The target is a lipoyl-binding domain-containing protein from Vagococcus acidifermentans, possibly just one domain of it.

Target sequence: MNDMKQQVTYPQLSQKSDKGMLVAWHKEVGQPVTAGEVLYEVETEKAVHQIESLYSGILAEVLKEEGEELTNGDILALIEEVVS

Starting nanobody, numbered sequentially like the target: QVQLVESGGGSVQAGGSLRLSCAASGYTDRIRVYGWFRQAPGKEREGVAALRTFFGVTYYADSVKGRFTVSLDNAKNTVYLQMNSLKPEDTALYYCAASFKVTDEYLDEPSYEYWGQGTQVTVSA

Here is the predicted structure of the unmutated complex.
Amino acid sequence: MNDMKQQVTYPQLSQKSDKGMLVAWHKEVGQPVTAGEVLYEVETEKAVHQIESLYSGILAEVLKEEGEELTNGDILALIEEVVS
Amino acid sequence: QVQLVESGGGSVQAGGSLRLSCAASGYTDRIRVYGWFRQAPGKEREGVAALRTFFGVTYYADSVKGRFTVSLDNAKNTVYLQMNSLKPEDTALYYCAASFKVTDEYLDEPSYEYWGQGTQVTVSA
């Protein structure tokens, strides 16, 4: 179970920028997340982006807080995939 | 709540300069955007300048580009509007505004939740 946690990573949103700021989480630890659902928002120099989850499961851990700087590849959260 | 207090207004002859200050207090670490607005007699209030706090990106109305500069001193939680080459048309009550959210419309009144009481700028010919 623990070995199957998926890492939510901050993607490269443009070729010229790898920096962002975490604006908001749309889920809390312990809540279910469905793939394709908006998981968080990030501010870049040009825009605010809503970022969808790649995974379905339970949001197990949040590693970045709202207001923190994000760099491309940062791990923001862990999602525990659940086989039902 | 956020409180915003403007200062630095006054009377100046055309071609002169003034620097406005807006001291912010209360939850200032949550402020994502500051804006400066103005309302001239008989006109609607209009956006003049804005600054996004995290990236330091600035925006200006066309009527003030090249003459006005917005800046922020994070240590003092004070935003400034440097106004150079002033014209009689710049005569207005100037307001500081703040928002906790970044939007795409930085010079629009509805984008801002917190407002100061304003400071008067009068530019004589």

All structures and effects on binding described here are computed predictions, not measurements.

## Trial 1: positions 32 and 52

The binder changes from R to E at position 32 in CDR1 and R to N at position 52 in CDR2, which is expected to hurt. In the starting design, R32 rests against target M21, while R52 forms a salt bridge with target E43 and hydrogen bonds to the backbone of T44 and E45. The variant has no reliable pose. Losing two positive charges near an acidic surface may be why.

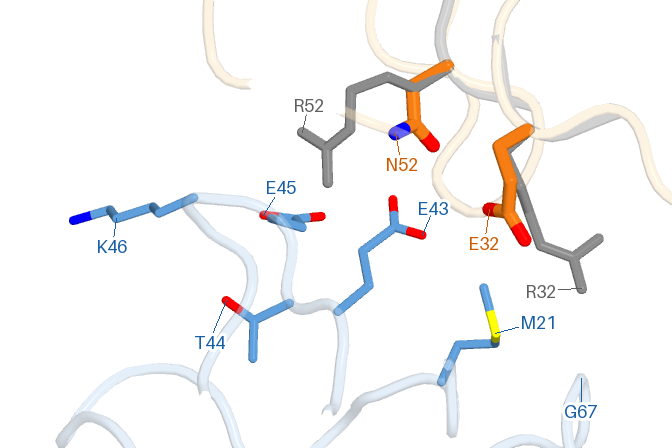
R to E at 32 and R to N at 52, overlaid on the earlier pose near M21 and E43, with old side chains gray, new ones orange and target residues blue. Throughout, dashed lines are the polar contacts of just the one model drawn; some don't hold up in repeat predictions, and the text doesn't count them.

## Trial 2: position 104

With D to N at position 104 in CDR3, the binder is predicted to bind better. D104 has no lasting contact, whereas N104 lies against target V48 and hydrogen bonds to its backbone. A neutral amide probably suits this hydrophobic neighbor better than a charge does. Binder F54 also gains target K19, and V102 gains V23. This becomes the best design so far.

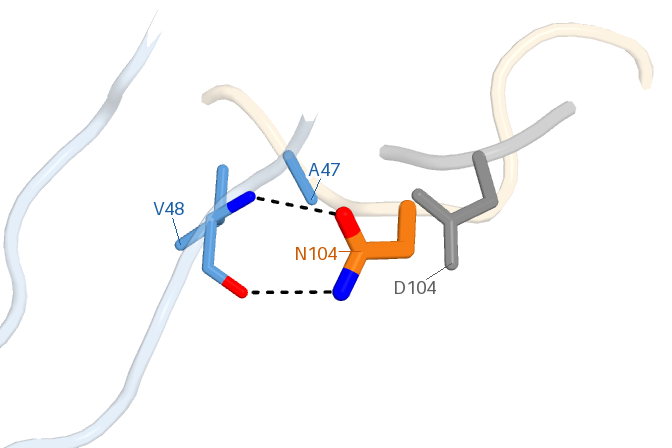
D to N at 104, beside target A47 and V48.

## Trial 3: positions 52, 54 and 102

The calculation disfavors R to L at position 52, F to Y at position 54 and V to P at position 102 together. Beforehand, F54 covers target K19, M21 and E69, and V102 covers V23, E43 and V48. The variant cannot be placed confidently. Leucine cannot pair with target E43, but this trial does not separate the three changes.

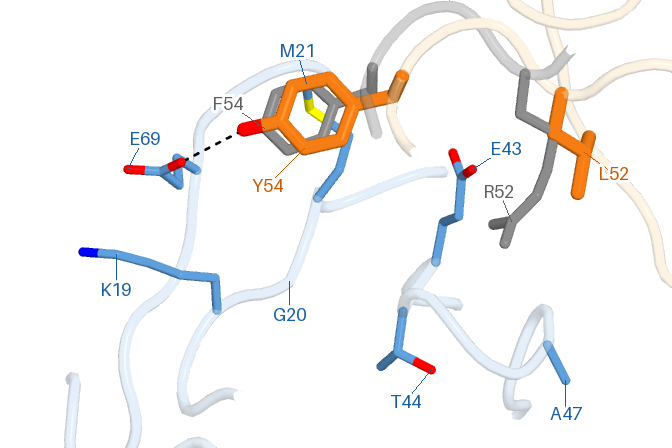
R to L at 52 and F to Y at 54, near target M21, E43 and E69.

## Trial 4: positions 54 and 103

F to L at position 54 with T to F at position 103 makes the design much less likely to bind, by the model. No dependable pose emerges. Leucine may cover target M21 less well than a ring, or phenylalanine may crowd a site where T103 only grazes target V48.

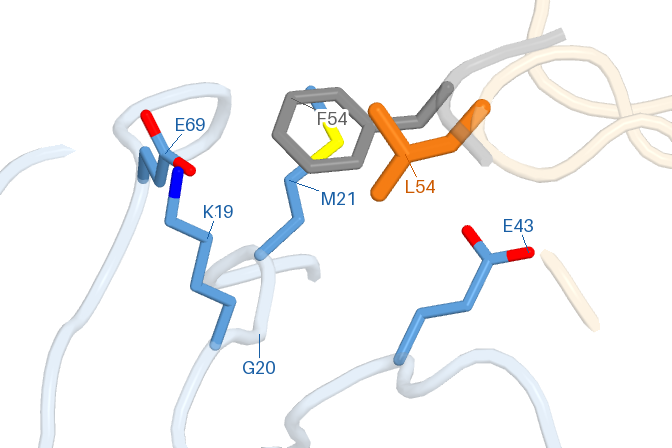
F to L at 54, near target K19, M21 and E69.

## Trial 5: position 57

V to K at position 57 in CDR2 is expected to make little difference. V57 only brushes target E45, and K57 leans on it without forming a salt bridge. Meanwhile, binder V102 loses target V23. The change is not kept.

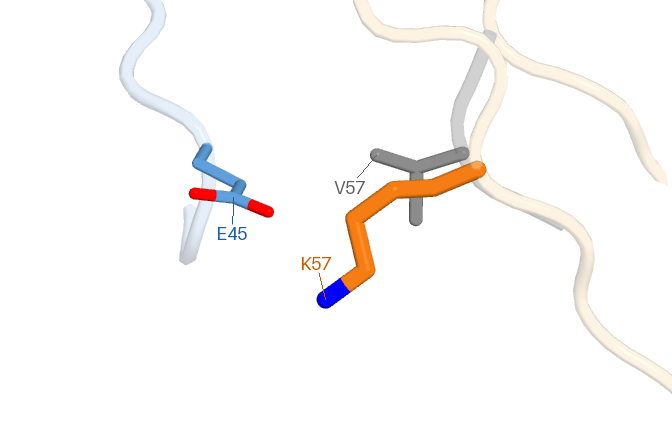
V to K at 57, beside target E45.

## Trial 6: position 52

On its own, R to N at position 52 is predicted to bind far worse. The pose becomes uncertain. Asparagine can donate hydrogen bonds, but it is neutral and probably too short to span target E43 and the backbone of T44 and E45.

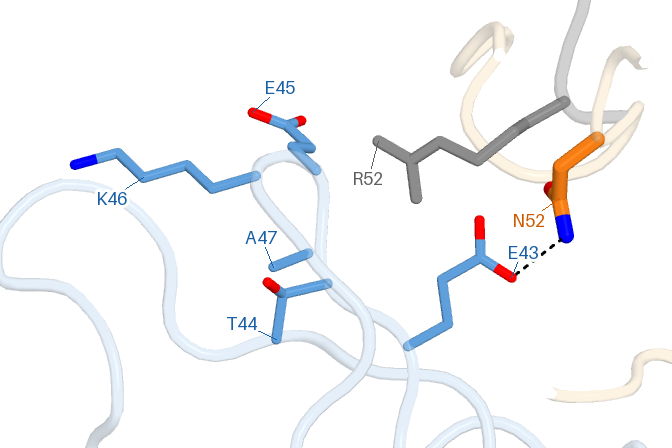
R to N at 52, near target E43, T44 and E45.

## Trial 7: position 52

R to E at position 52 is strongly disfavored by the calculation. Again there is no trustworthy pose. Glutamate puts a negative charge where arginine pairs with target E43, so repulsion plausibly adds to the loss of the salt bridge.

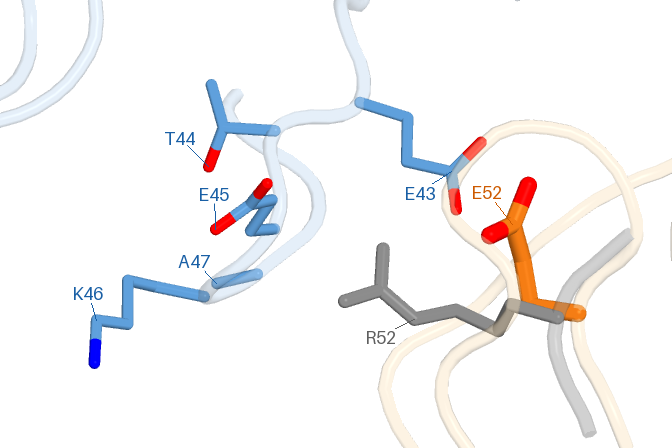
R to E at 52, near target E43, T44 and E45.

## Trial 8: positions 52 and 54

Combining R to L at position 52 with F to G at position 54 is expected to hurt greatly. The model finds no convincing placement. The pair removes both the charge facing target E43 and the ring lying over K19, M21 and E69, and either loss could matter.

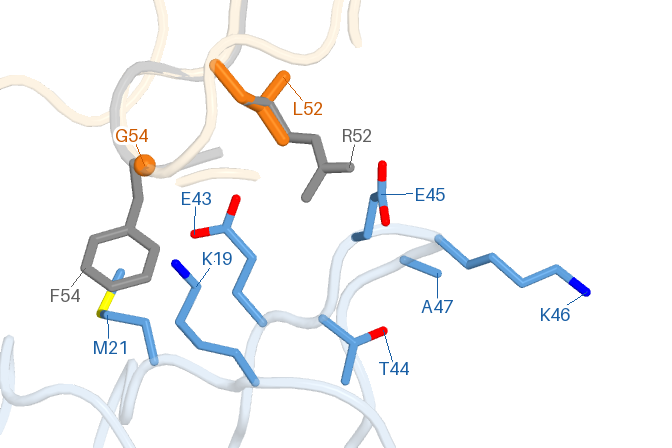
R to L at 52 and F to G at 54, overlaid on the earlier pose near target M21 and E43.

## Trial 9: positions 103 and 106

With T to L at position 103 and Y to V at position 106, both in CDR3, the design is far less likely to bind, by the model. T103 only skims target V48, and Y106 skims A47. Such light contacts do not explain why the variant lacks a reliable pose.

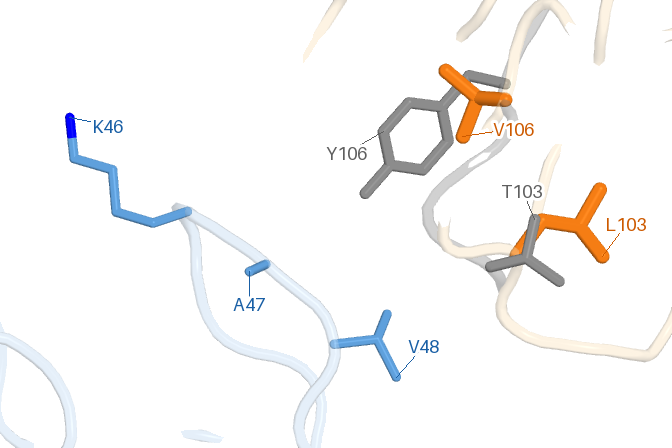
T to L at 103 and Y to V at 106, near target A47 and V48.

## Trial 10: positions 32 and 55

R to T at position 32 with F to K at position 55 is predicted to bind much worse. R32 is only faintly in contact with target M21 and G67, but F55 spreads across K19, G20, E43, T44 and E45. The variant's pose is uncertain. Losing that broad ring is the likelier cause, though it is not tested alone.

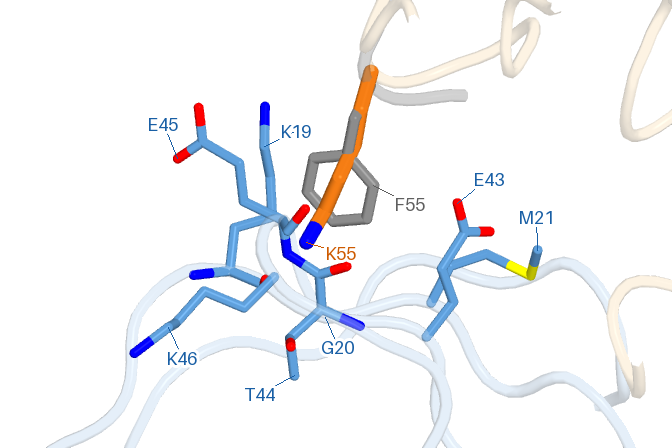
F to K at 55, overlaid on the earlier pose near target K19, G20 and E43 to E45.

## Trial 11: positions 54 and 102

The calculation favors F to Y at position 54 together with V to P at position 102. Y54 gives up target K19, stays on M21 and hydrogen bonds to E69, which its added hydroxyl makes possible. P102 keeps valine's contacts with target V23, E43 and V48, and may stiffen CDR3.

Binder K101 now reaches target V23 and forms a salt bridge with E41, while R52 lies less closely on E43. Both changes are kept. They also appear in trial 3, which points to leucine at position 52 as the problem there.

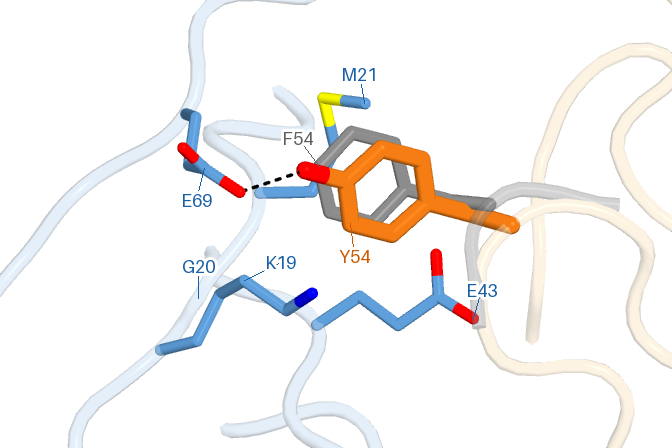
F to Y at 54, near target M21 and E69.

## Trial 12: position 106

Y to V at position 106 alone is expected to help. Y106 now only grazes target V48, and V106 makes no lasting contact, so the benefit seems indirect: binder R52 settles back against target E43, and V57 against E45. The change is kept. In hindsight, leucine at position 103 is the suspect in trial 9, although the background differs.

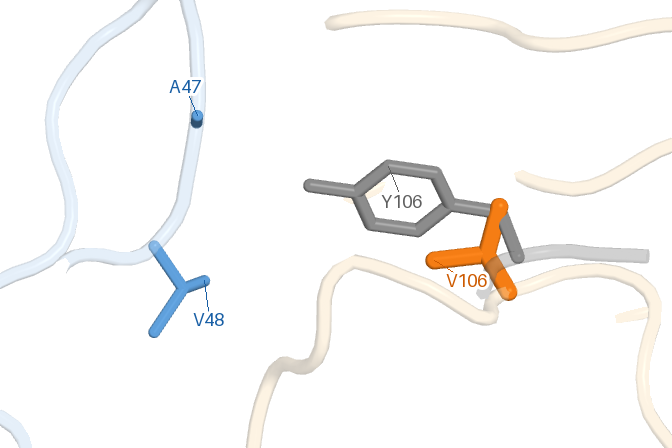
Y to V at 106, near target A47 and V48.

## Trial 13: position 101

K to R at position 101 in CDR3 leaves predicted binding about the same. Arginine keeps the salt bridge with target E41 but loses lysine's contact with V23. Either positive side chain seems to serve, and K101 stays.

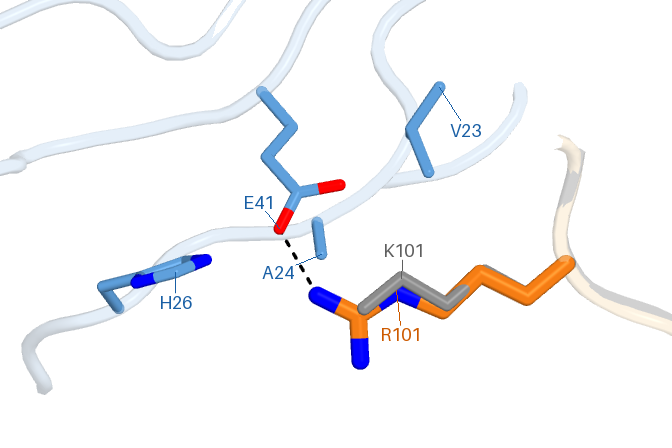
K to R at 101, near target V23 and E41.

## Trial 14: positions 101 and 102

K to L at position 101 with P to Y at position 102 is heavily disfavored by the calculation. No pose can be trusted. Leucine cannot form the salt bridge with target E41, and tyrosine may be too large for proline's place among V23, E43 and V48.

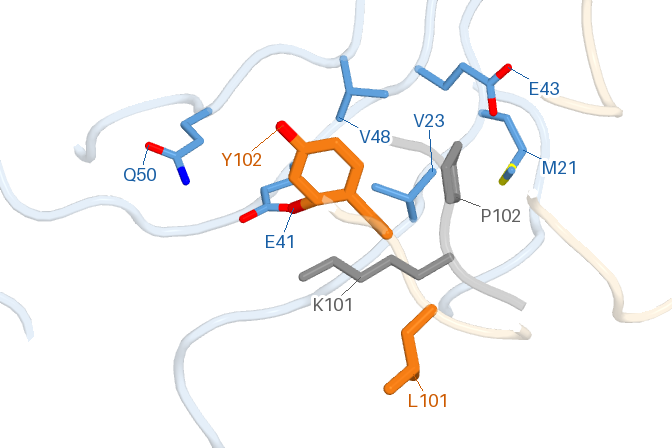
K to L at 101 and P to Y at 102, near target V23, E41, E43 and V48.

## Trial 15: position 52

By the model, R to L at position 52 alone makes binding far less likely. The binder again has no clear placement. Leucine offers hydrophobic bulk but neither charge nor hydrogen bond donors, suggesting that filling the space beside target E43 is not enough.

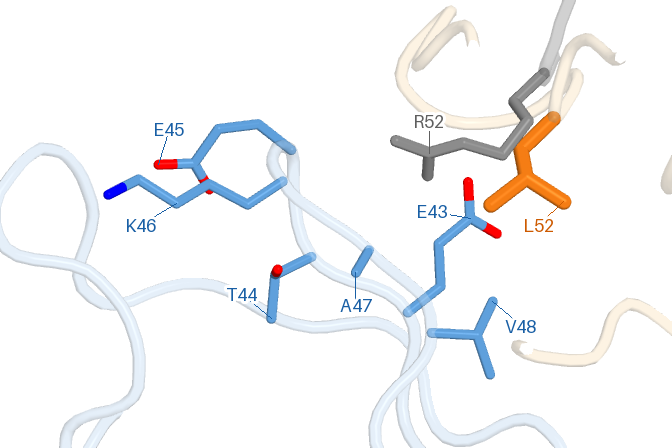
R to L at 52, near target E43, T44 and E45.

## Trial 16: position 104

Going back from N to D at position 104 is predicted to weaken binding. D104 keeps a hydrogen bond to the backbone of target V48, but rests on A47 instead of V48. As in trial 2, the neutral amide is preferred, perhaps because a charge is costly to bury here.

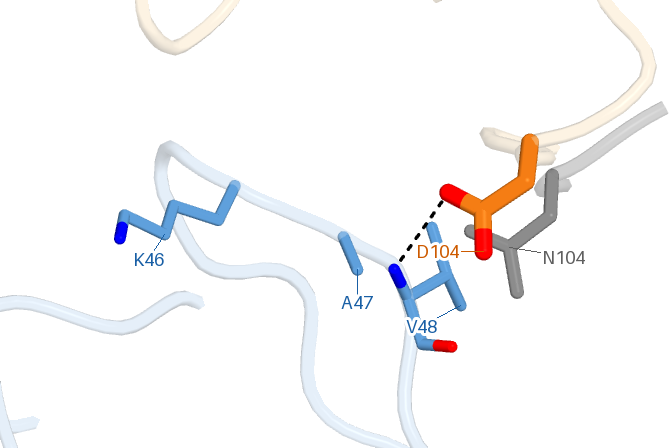
N to D at 104, beside target A47 and V48.

## Trial 17: positions 55 and 57

F to Y at position 55 with V to L at position 57 is expected to hurt. Y55 forms hydrogen bonds with target S17, K19 and E43, and L57 moves from valine's place on E45 to E43, K46 and A47. However, the whole pose shifts, and binder R52 loses its salt bridge and its bonds to the target backbone. The new contacts apparently do not repay that loss.

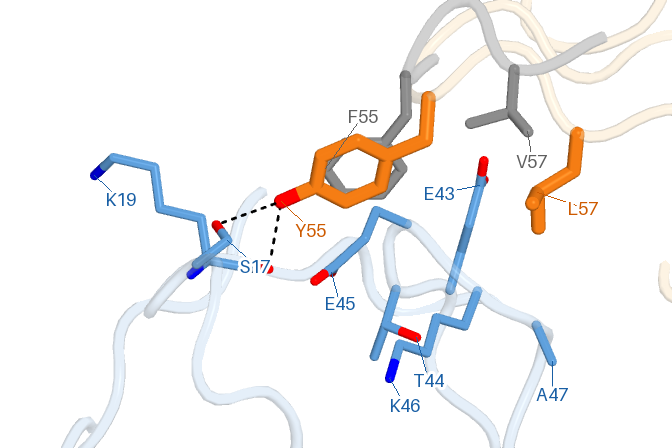
F to Y at 55 and V to L at 57, near target S17, K19 and E43 to A47.

## Trial 18: position 52

The design with R to T at position 52 is predicted to bind far worse. Its pose is unresolved. Short, neutral threonine presumably cannot replace the bonds to target E43, T44 and E45. Like asparagine, glutamate and leucine, it lacks arginine's length and positive charge.

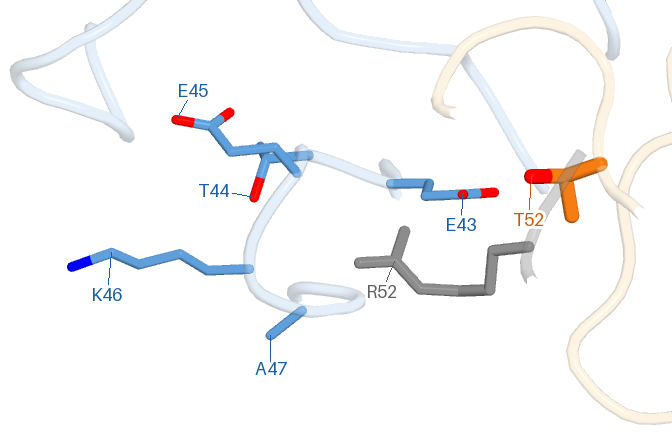
R to T at 52, near target E43, T44 and E45.

## Trial 19: positions 57, 59 and 101

V to Y at position 57, Y to N at position 59 and K to R at position 101 are jointly favored by the calculation. Y57 lies against target K46 instead of E45, while N59 drops tyrosine's faint contact with K46. R101 retains target V23 and the E41 salt bridge, and adds a hydrogen bond to H26. Binder R52 switches its backbone partner from T44 and E45 to K46.

All three changes are kept, and none can be credited separately. Arginine at position 101 alone makes little difference in trial 13.

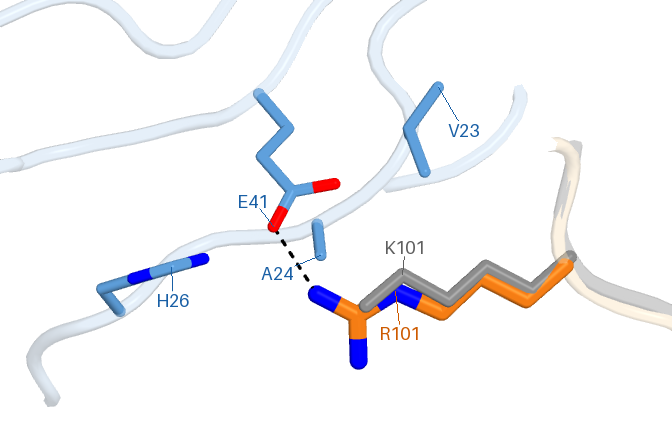
K to R at 101, near target V23, H26 and E41.

## The final design

The best design overall comes from trial 19: QVQLVESGGGSVQAGGSLRLSCAASGYTDRIRVYGWFRQAPGKEREGVAALRTYFGYTNYADSVKGRFTVSLDNAKNTVYLQMNSLKPEDTALYYCAASFRPTNEVLDEPSYEYWGQGTQVTVSA

It carries Y54, Y57, N59, R101, P102, N104 and V106. It is predicted to bind far better than the start, with moderate confidence in the modelled interface.

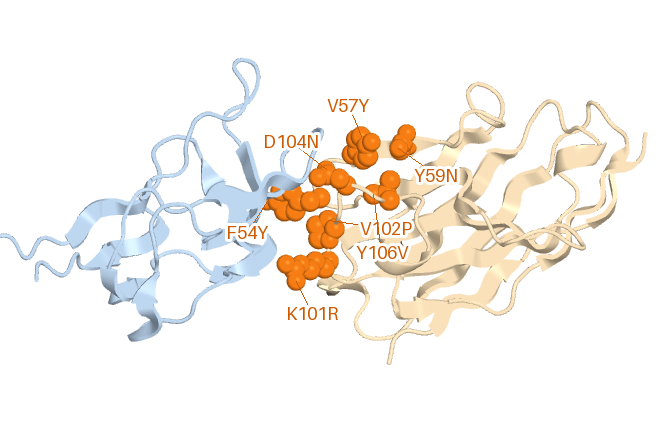
The final complex, with the target pale blue, the binder pale orange and side chains that differ from the start as orange spheres.

## What this target wants

The predictions favor positive side chains facing two target glutamates: arginine at binder position 52 for E43, and arginine or lysine at 101 for E41. They also favor a compact residue such as proline at 102 against target V23 and V48, and neutral asparagine at 104 beside V48. Aromatic rings fill out the interface, with Y54 on target M21 and E69, F55 across K19, G20 and E43 to E45, and Y57 on K46, though this evidence comes from combined changes. At 106, valine is preferred to tyrosine.

The calculations argue most clearly against replacing R52, and also against aspartate at 104. Less certainly, they discourage removing the rings at 54 and 55, adding bulk at 102 or 103, and gaining contacts at the expense of the salt bridge with target E43.